Scientist: A tryptophan stands out in one loop of this site on the Corynebacterium acyl-CoA thioesterase. The target sequence is: MEHSPTLVPARIPSKRRILDQSQKRETMYKTTITPRFNETDAVGHINNTKFPAWFEAARRDFFAEFDPDLATDPWTLLVVRYELNFLKEVNWVPEVTIHTSISRLGRTSVTLHEELYQEGELCVVSEVTYVNVDPRTRRPEAVPNPVREKLSAHLSTKPNEYNQEGASDA

The starting nanobody is: QVQLVESGGGLVQPGGSLRLSCAASRSVSSFNYIGWYRQAPGKERESVASHHSGKPIKYADSVKGRFTISRDNAKNTVYLQMNSLKPEDTAVYYCTTADYKRREPSWGQGTQVTVSS

A model of the two together, with the target as the first chain:
């Protein structure tokens, strides 16, 4: 059921670990999706209803932080909020790339910021919030520290400004 | 499947020019999409120029004003004119097309462009 949440300005002393913000962005989860022709609408653009499935497919490495073997779905993660902003039409060709980062890492929740690019242009922005739960009680449970440490490497330094801009500038 | 063969790559000094050609085994007028991509060693492949039928030509910001995509229907060829070349333009350049009727994108094998002093 998955069709499943601080800045350091200095860059020099541990340059491979805190070099700059571009280094953190290069560790984003990245996924390439090749659209299929049957996903287009009548005018040859990708139907907007297809993007949630593409973003979910792009979360596989994020899910692996909680269950490295991906032996089961990420049963401990429940979606509690999902937002999509459609900025530009997505064509059937060429391939698209999804960049996934963490915009907020709370005690029990994780929010993902997801950007879909085609031809170097940002086309769709997604934010999704997961809550980690105890699989037996289904109550919210803190993200385990080993997982939290791994997730911190993908923490974005920029807030999701597109949710506000899409309402006024589009 | 259509065959795409790129040519015109090579070694050039910074500030120089090259014209890449992409010869197609089928009429280029039938393509709903033509594009050029490049991939430098260790980097993701990136769009350089593209033209979707009925829409404005698009260029990557890093090449805007220096590169021009075009096609010649009589010669069944897609071109990329590259002016004011810089070392960061060094990459393998790929031609890509799509024919919507056949529901298939196609890629060439690539041609090396090296810009070095």
């Amino acid at each position: 059921m998955e069709h499943s949440p601080t800045l350091v300005p200095a860059r020099i002393p541990s340059k491979r670990r805190i070099l700059d913000q571009s280094q953190k962005r290069e560790t984003m989860y990245k996924t390439t999706i090749t659209p299929r022709f049957n996903e287009t609408d009548a005018v040859g653009h990708i139907n907007n209803t297809k993007f949630p499935a593409w973003f979910e497919a792009a979360r596989r490495d994020f899910f692996a932080e909680f269950d490295p073997d991906l032996a089961t779905d990420p049963w401990t993660l429940l979606v509690v909020r999902y937002e999509l902003n459609f900025l530009k039409e997505v064509n059937w060709v060429p391939e698209v790339t999804i960049h996934t980062s963490i915009s907020r890492l709370g005690r029990t929740s994780v929010t993902l910021h997801e950007e879909l690019y085609q031809e170097g242009e940002l086309c769709v922005v997604s934010e999704v919030t997961y809550v980690n739960v105890d699989p037996r009680t289904r109550r919210p449970e803190a993200v385990p520290n080993p997982v939290r440490e791994k997730l911190s490497a993908h923490l974005s330094t920029k807030p999701n400004e597109y949710n506000q801009e899409g309402a006024s500038d589009a | 499947q259509v065959q795409l063969v790129e040519s015109g790559g090579g070694l050039v000094q910074p500030g120089g020019s090259l014209r890449l050609s992409c010869a197609a085994s089928r009429s280029v007028s039938s393509f709903n999409y033509i594009g050029w991509y490049r991939q430098a060693p260790g980097k993701e492949r990136e769009s350089v120029a593209s033209h979707h039928s009925g829409k404005p030509i698009k260029y990557a910001d890093s090449v805007k004003g220096r590169f021009t995509i075009s096609r010649d229907n009589a010669k069944n060829t897609v071109y990329l004119q590259m002016n004011s070349l810089k070392p960061e333009d060094t990459a393998v350049y790929y031609c890509t097309t799509a024919d919507y009727k056949r529901r298939e994108p196609s890629w060439g094998q690539g041609t090396q462009v090296t810009v070095s002093s």

How do they meet?

Colleague: Every structure and outcome here is computed, with nothing measured. That tryptophan is the target's W92, followed by V93 and P94. The binder's CDR3 covers W92, V93 and the target's helical F37, while its S50 and K58 in CDR2 make polar contacts with target E119.

Scientist: What happens in the first trial, with A98V and Y100P in CDR3?

Colleague: The pair ranks better and becomes the current lead. A98 touches only target V93, whereas V98 spans W92, V93 and P94. P100 keeps the tyrosine's contact with W92 but gives up F37, and binder Y33 now reaches target E119. Fuller nonpolar coverage of the loop may help, but neither edit can take sole credit.

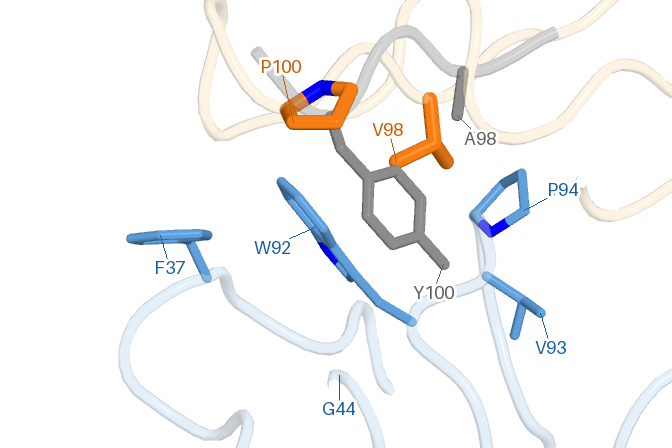
A98V and Y100P near target F37, W92, V93 and P94, with old side chains gray, new ones orange and target residues blue. The close-ups each come from a single predicted structure, whose polar contacts are dashed; the text counts only contacts that most of the models share.

Scientist: What about S50H in CDR2 with R103Y in CDR3?

Colleague: That ranks far worse. In the current lead, S50 hydrogen-bonds to target E119 and R103 rests against target F37. The variant cannot be placed reliably. Histidine may be too large for the serine's spot, though either edit could be responsible.

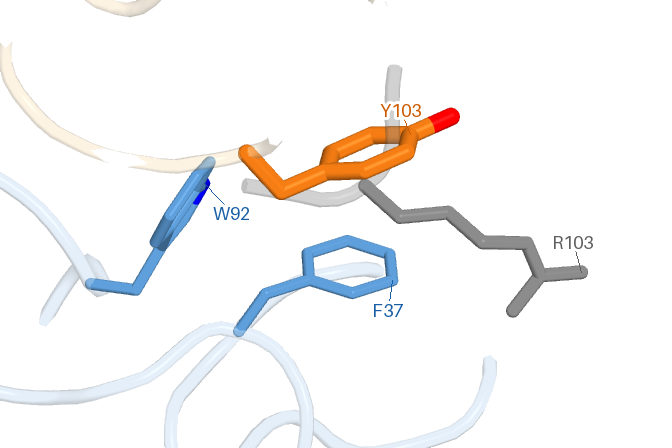
R103Y beside target F37 and W92.

Scientist: And P105M, further along CDR3?

Colleague: It is expected to reduce affinity sharply. P105 lies against target T34 and P94, and with methionine no dependable binding arrangement emerges. Proline restricts the backbone, so it may shape CDR3 as well as supply a compact contact.

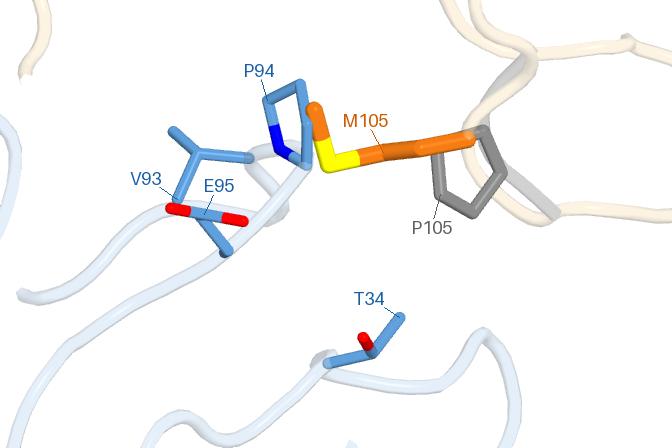
P105M overlaid on the earlier design's pose, near target T34 and P94.

Scientist: How does H52Y in CDR2 fare?

Colleague: It ranks about the same, so histidine stays. H52 touches target N91. Tyrosine keeps that contact, adds W92 and hydrogen-bonds to the backbone of target G44. The contacts don't explain why these additions bring no gain.

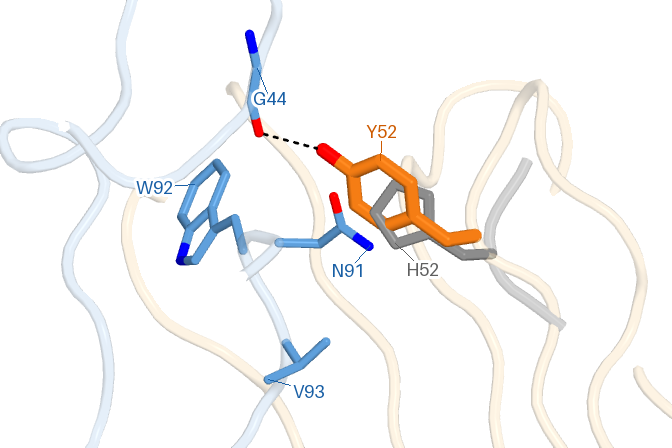
H52Y among target G44, N91, W92 and V93.

Scientist: What does V98L do?

Colleague: This edit is expected to enhance affinity, and it joins the current lead. Leucine meets the same target residues as valine: W92, V93 and P94. Its longer nonpolar side chain probably fits them more snugly. The gain comes even though binder Y33 loses target E119 and binder R103 loses target F37.

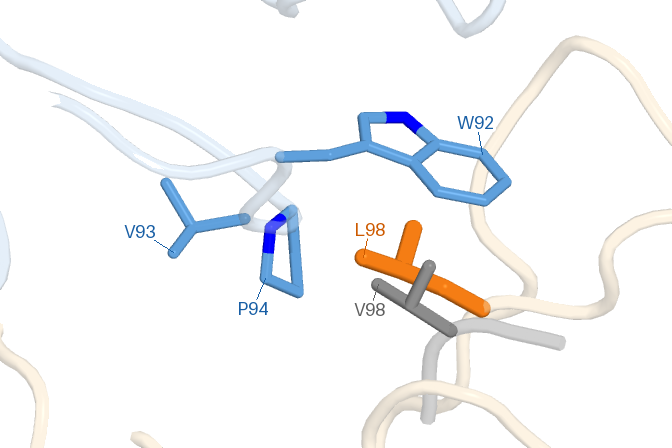
V98L against target W92, V93 and P94.

Scientist: Suppose H52Y comes with L98A?

Colleague: The design ranks far worse. H52 only grazes the target's tryptophan loop, while L98 sits firmly on it, and the variant has no trustworthy placement. Since H52Y alone is neutral in the earlier trial, losing leucine's bulk is the likelier cause.

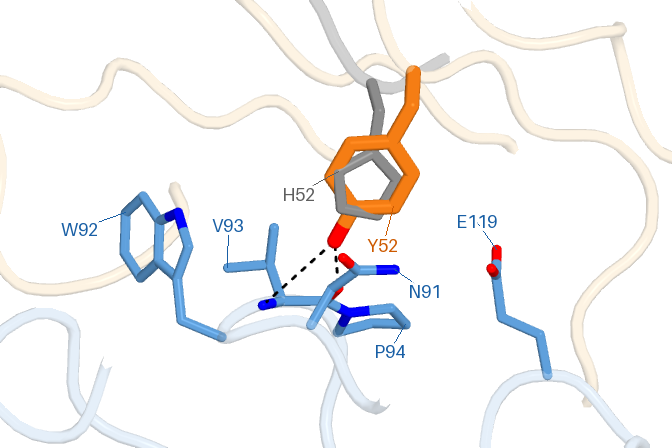
H52Y near target N91, W92, V93 and E119.

Scientist: And K55R in CDR2?

Colleague: Predicted affinity is essentially unchanged, and lysine is retained. K55 hydrogen-bonds to target N91, while arginine bonds to both N91 and H45. Both side chains are long, positive donors, which may make them interchangeable here.

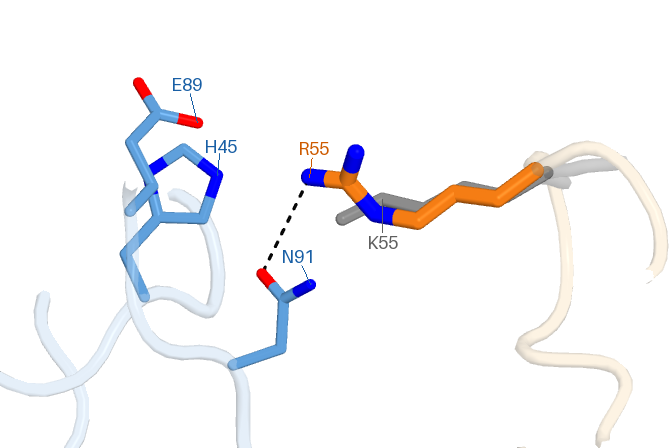
K55R with target H45, E89 and N91.

Scientist: What comes of R103N?

Colleague: It ranks better and is carried forward. Arginine merely brushes target R36. Asparagine settles against R36 and N38 and hydrogen-bonds to the backbone of target F37 and N38, with a backbone-to-backbone bond to F37 too. Binder Y37 also picks up target P94. A short amide seems well suited to this stretch of backbone, and removing a positive charge beside R36 may help.

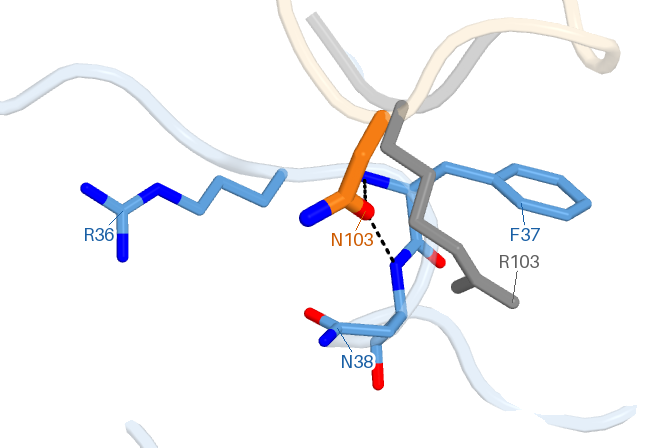
R103N alongside target R36, F37 and N38.

Scientist: How about H52Y together with P100K?

Colleague: The ranking hardly moves, and neither edit is kept. In the current lead, H52 hydrogen-bonds to the backbone of target W92, whereas tyrosine only skims N91 and W92. P100 now leans on target F37, and lysine does likewise, perhaps through its hydrocarbon stem. Both positions appear to allow some variety.

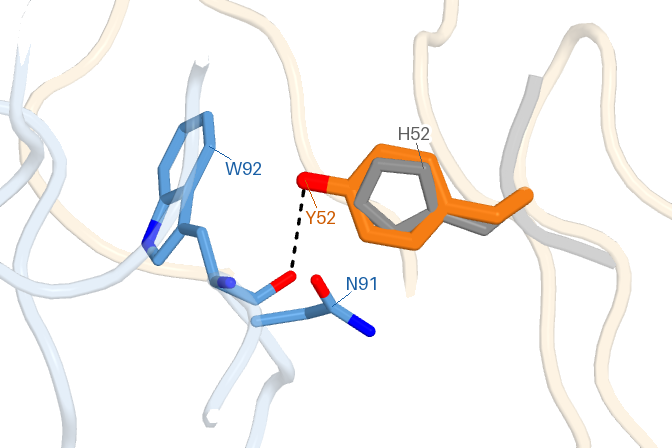
H52Y next to target N91 and W92.

Scientist: What of K55H with N103W?

Colleague: Together they are expected to reduce affinity greatly. K55 supplies a hydrogen bond to target N91, and N103 bonds to the target backbone at F37 and N38. The variant's position is too uncertain to assign contacts. I suspect bulky tryptophan cannot reproduce asparagine's close polar fit, but histidine may contribute.

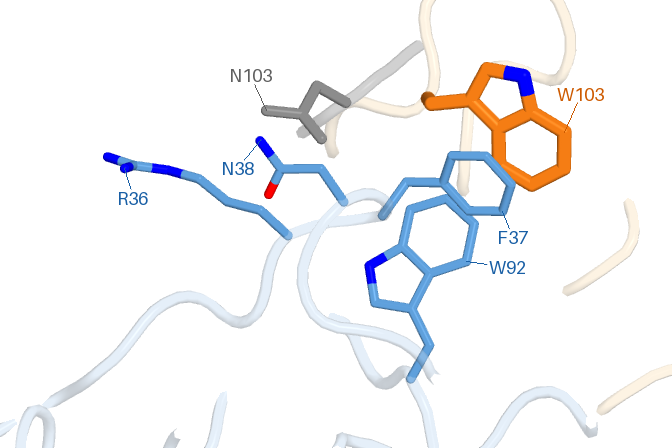
N103W superimposed on the earlier design's pose, with target R36, F37, N38 and W92.

Scientist: And L98F with N103Q?

Colleague: This trial also ranks far worse. Phenylalanine contacts target F37 and W92, giving up leucine's hold on V93 and P94. Glutamine touches F37 but makes none of asparagine's hydrogen bonds. Binder Y33, Y37 and P100 lose contacts too, although H52 and K55 gain some. Both edits preserve the general chemistry, which suggests that shape or length matters at one or both positions.

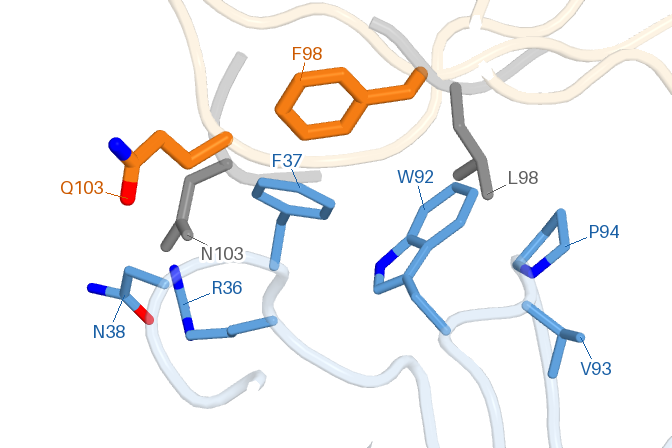
N103Q and L98F with target R36 through N38 and W92 through P94.

Scientist: What does T96M do, at the base of CDR3?

Colleague: Expected affinity falls steeply. Threonine sits against target P94, and methionine leaves no convincing model of the complex. There may simply be too little room for a long side chain.

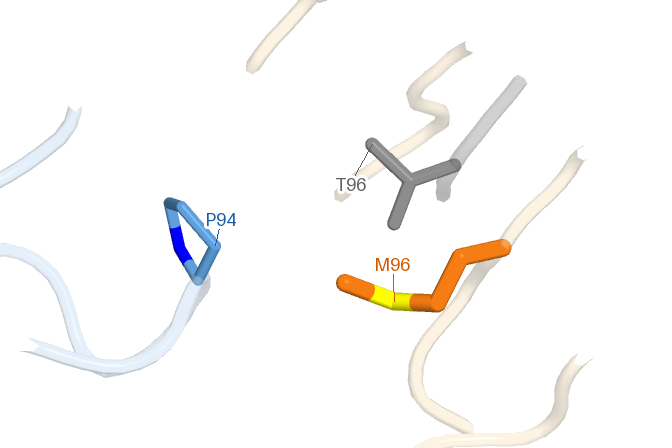
T96M beside target P94.

Scientist: How does L98F fare when paired with R102S?

Colleague: It ranks much worse than the current lead. Phenylalanine again trades target V93 and P94 for F37 while keeping W92. R102 is only in glancing contact with F37 and W92, and serine with F37 alone. Other contacts shuffle, with binder N103 slipping off target N38. The repeated pattern points toward the flat, rigid ring at 98, although no trial isolates it.

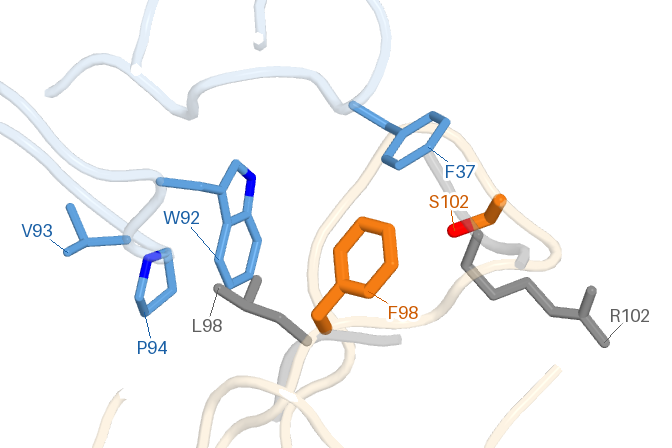
L98F and R102S near target F37, W92, V93 and P94.

Scientist: What about T96D and P100M?

Colleague: That combination is expected to reduce affinity substantially. T96 and P100 rest on target P94 and F37 respectively, and their replacements cannot be located with any assurance. Burying a charged aspartate against proline could be costly, but methionine's share is unknown.

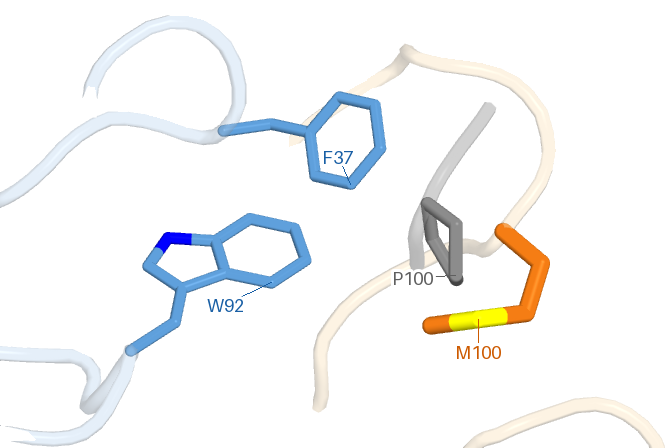
P100M laid over the earlier design's pose, near target F37 and W92.

Scientist: And D99T with N103S?

Colleague: The pair ranks far worse. Binder position 99 scarcely reaches target W92 with either residue. Serine loses asparagine's hydrogen bonds and only brushes target P35, R36 and F37, while binder E104 stops packing against R36. Serine is plausibly too short, though D99T could also alter the loop.

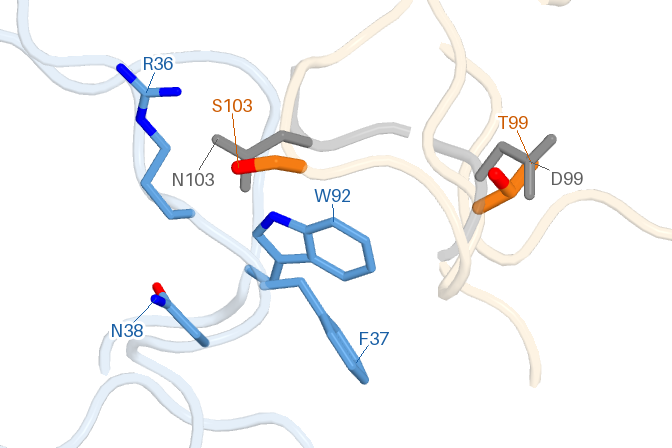
N103S and D99T with target R36, F37, N38 and W92.

Scientist: Which design comes out best overall?

Colleague: The one carrying A98L, Y100P and R103N. It ranks far better than the start, and its interface is predicted with moderate confidence. Its sequence is: QVQLVESGGGLVQPGGSLRLSCAASRSVSSFNYIGWYRQAPGKERESVASHHSGKPIKYADSVKGRFTISRDNAKNTVYLQMNSLKPEDTAVYYCTTLDPKRNEPSWGQGTQVTVSS

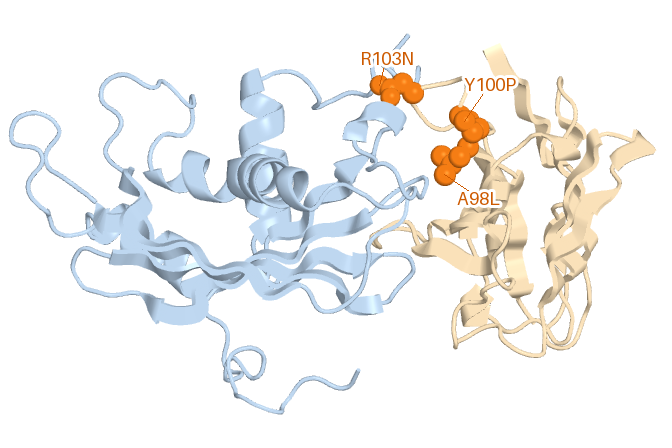
The whole final complex, with the target pale blue, the binder pale orange and the side chains changed from the start as orange spheres.

Scientist: So what does this target want from a binder?

Colleague: The predictions favor an aliphatic side chain at binder position 98, with leucine the best tried, covering target W92, V93 and P94. They also favor asparagine at 103, bonding to the target backbone at F37 and N38, and compact T96 and P105 against target P94. Around these, binder Y33, Y37 and W107 add aromatic packing on P94, while binder R45, K58 and E104 form salt bridges with target E95, E119 and R36 respectively, though no trial tests those residues.

Binder positions 52, 55 and 100 tolerate some substitution without predicted gain. The predictions argue against methionine at 96 or 105. Less directly, because the edits come in pairs, they also discourage alanine or phenylalanine at 98, aspartate at 96, histidine at 50, and swapping the asparagine at 103 for something shorter or bulkier.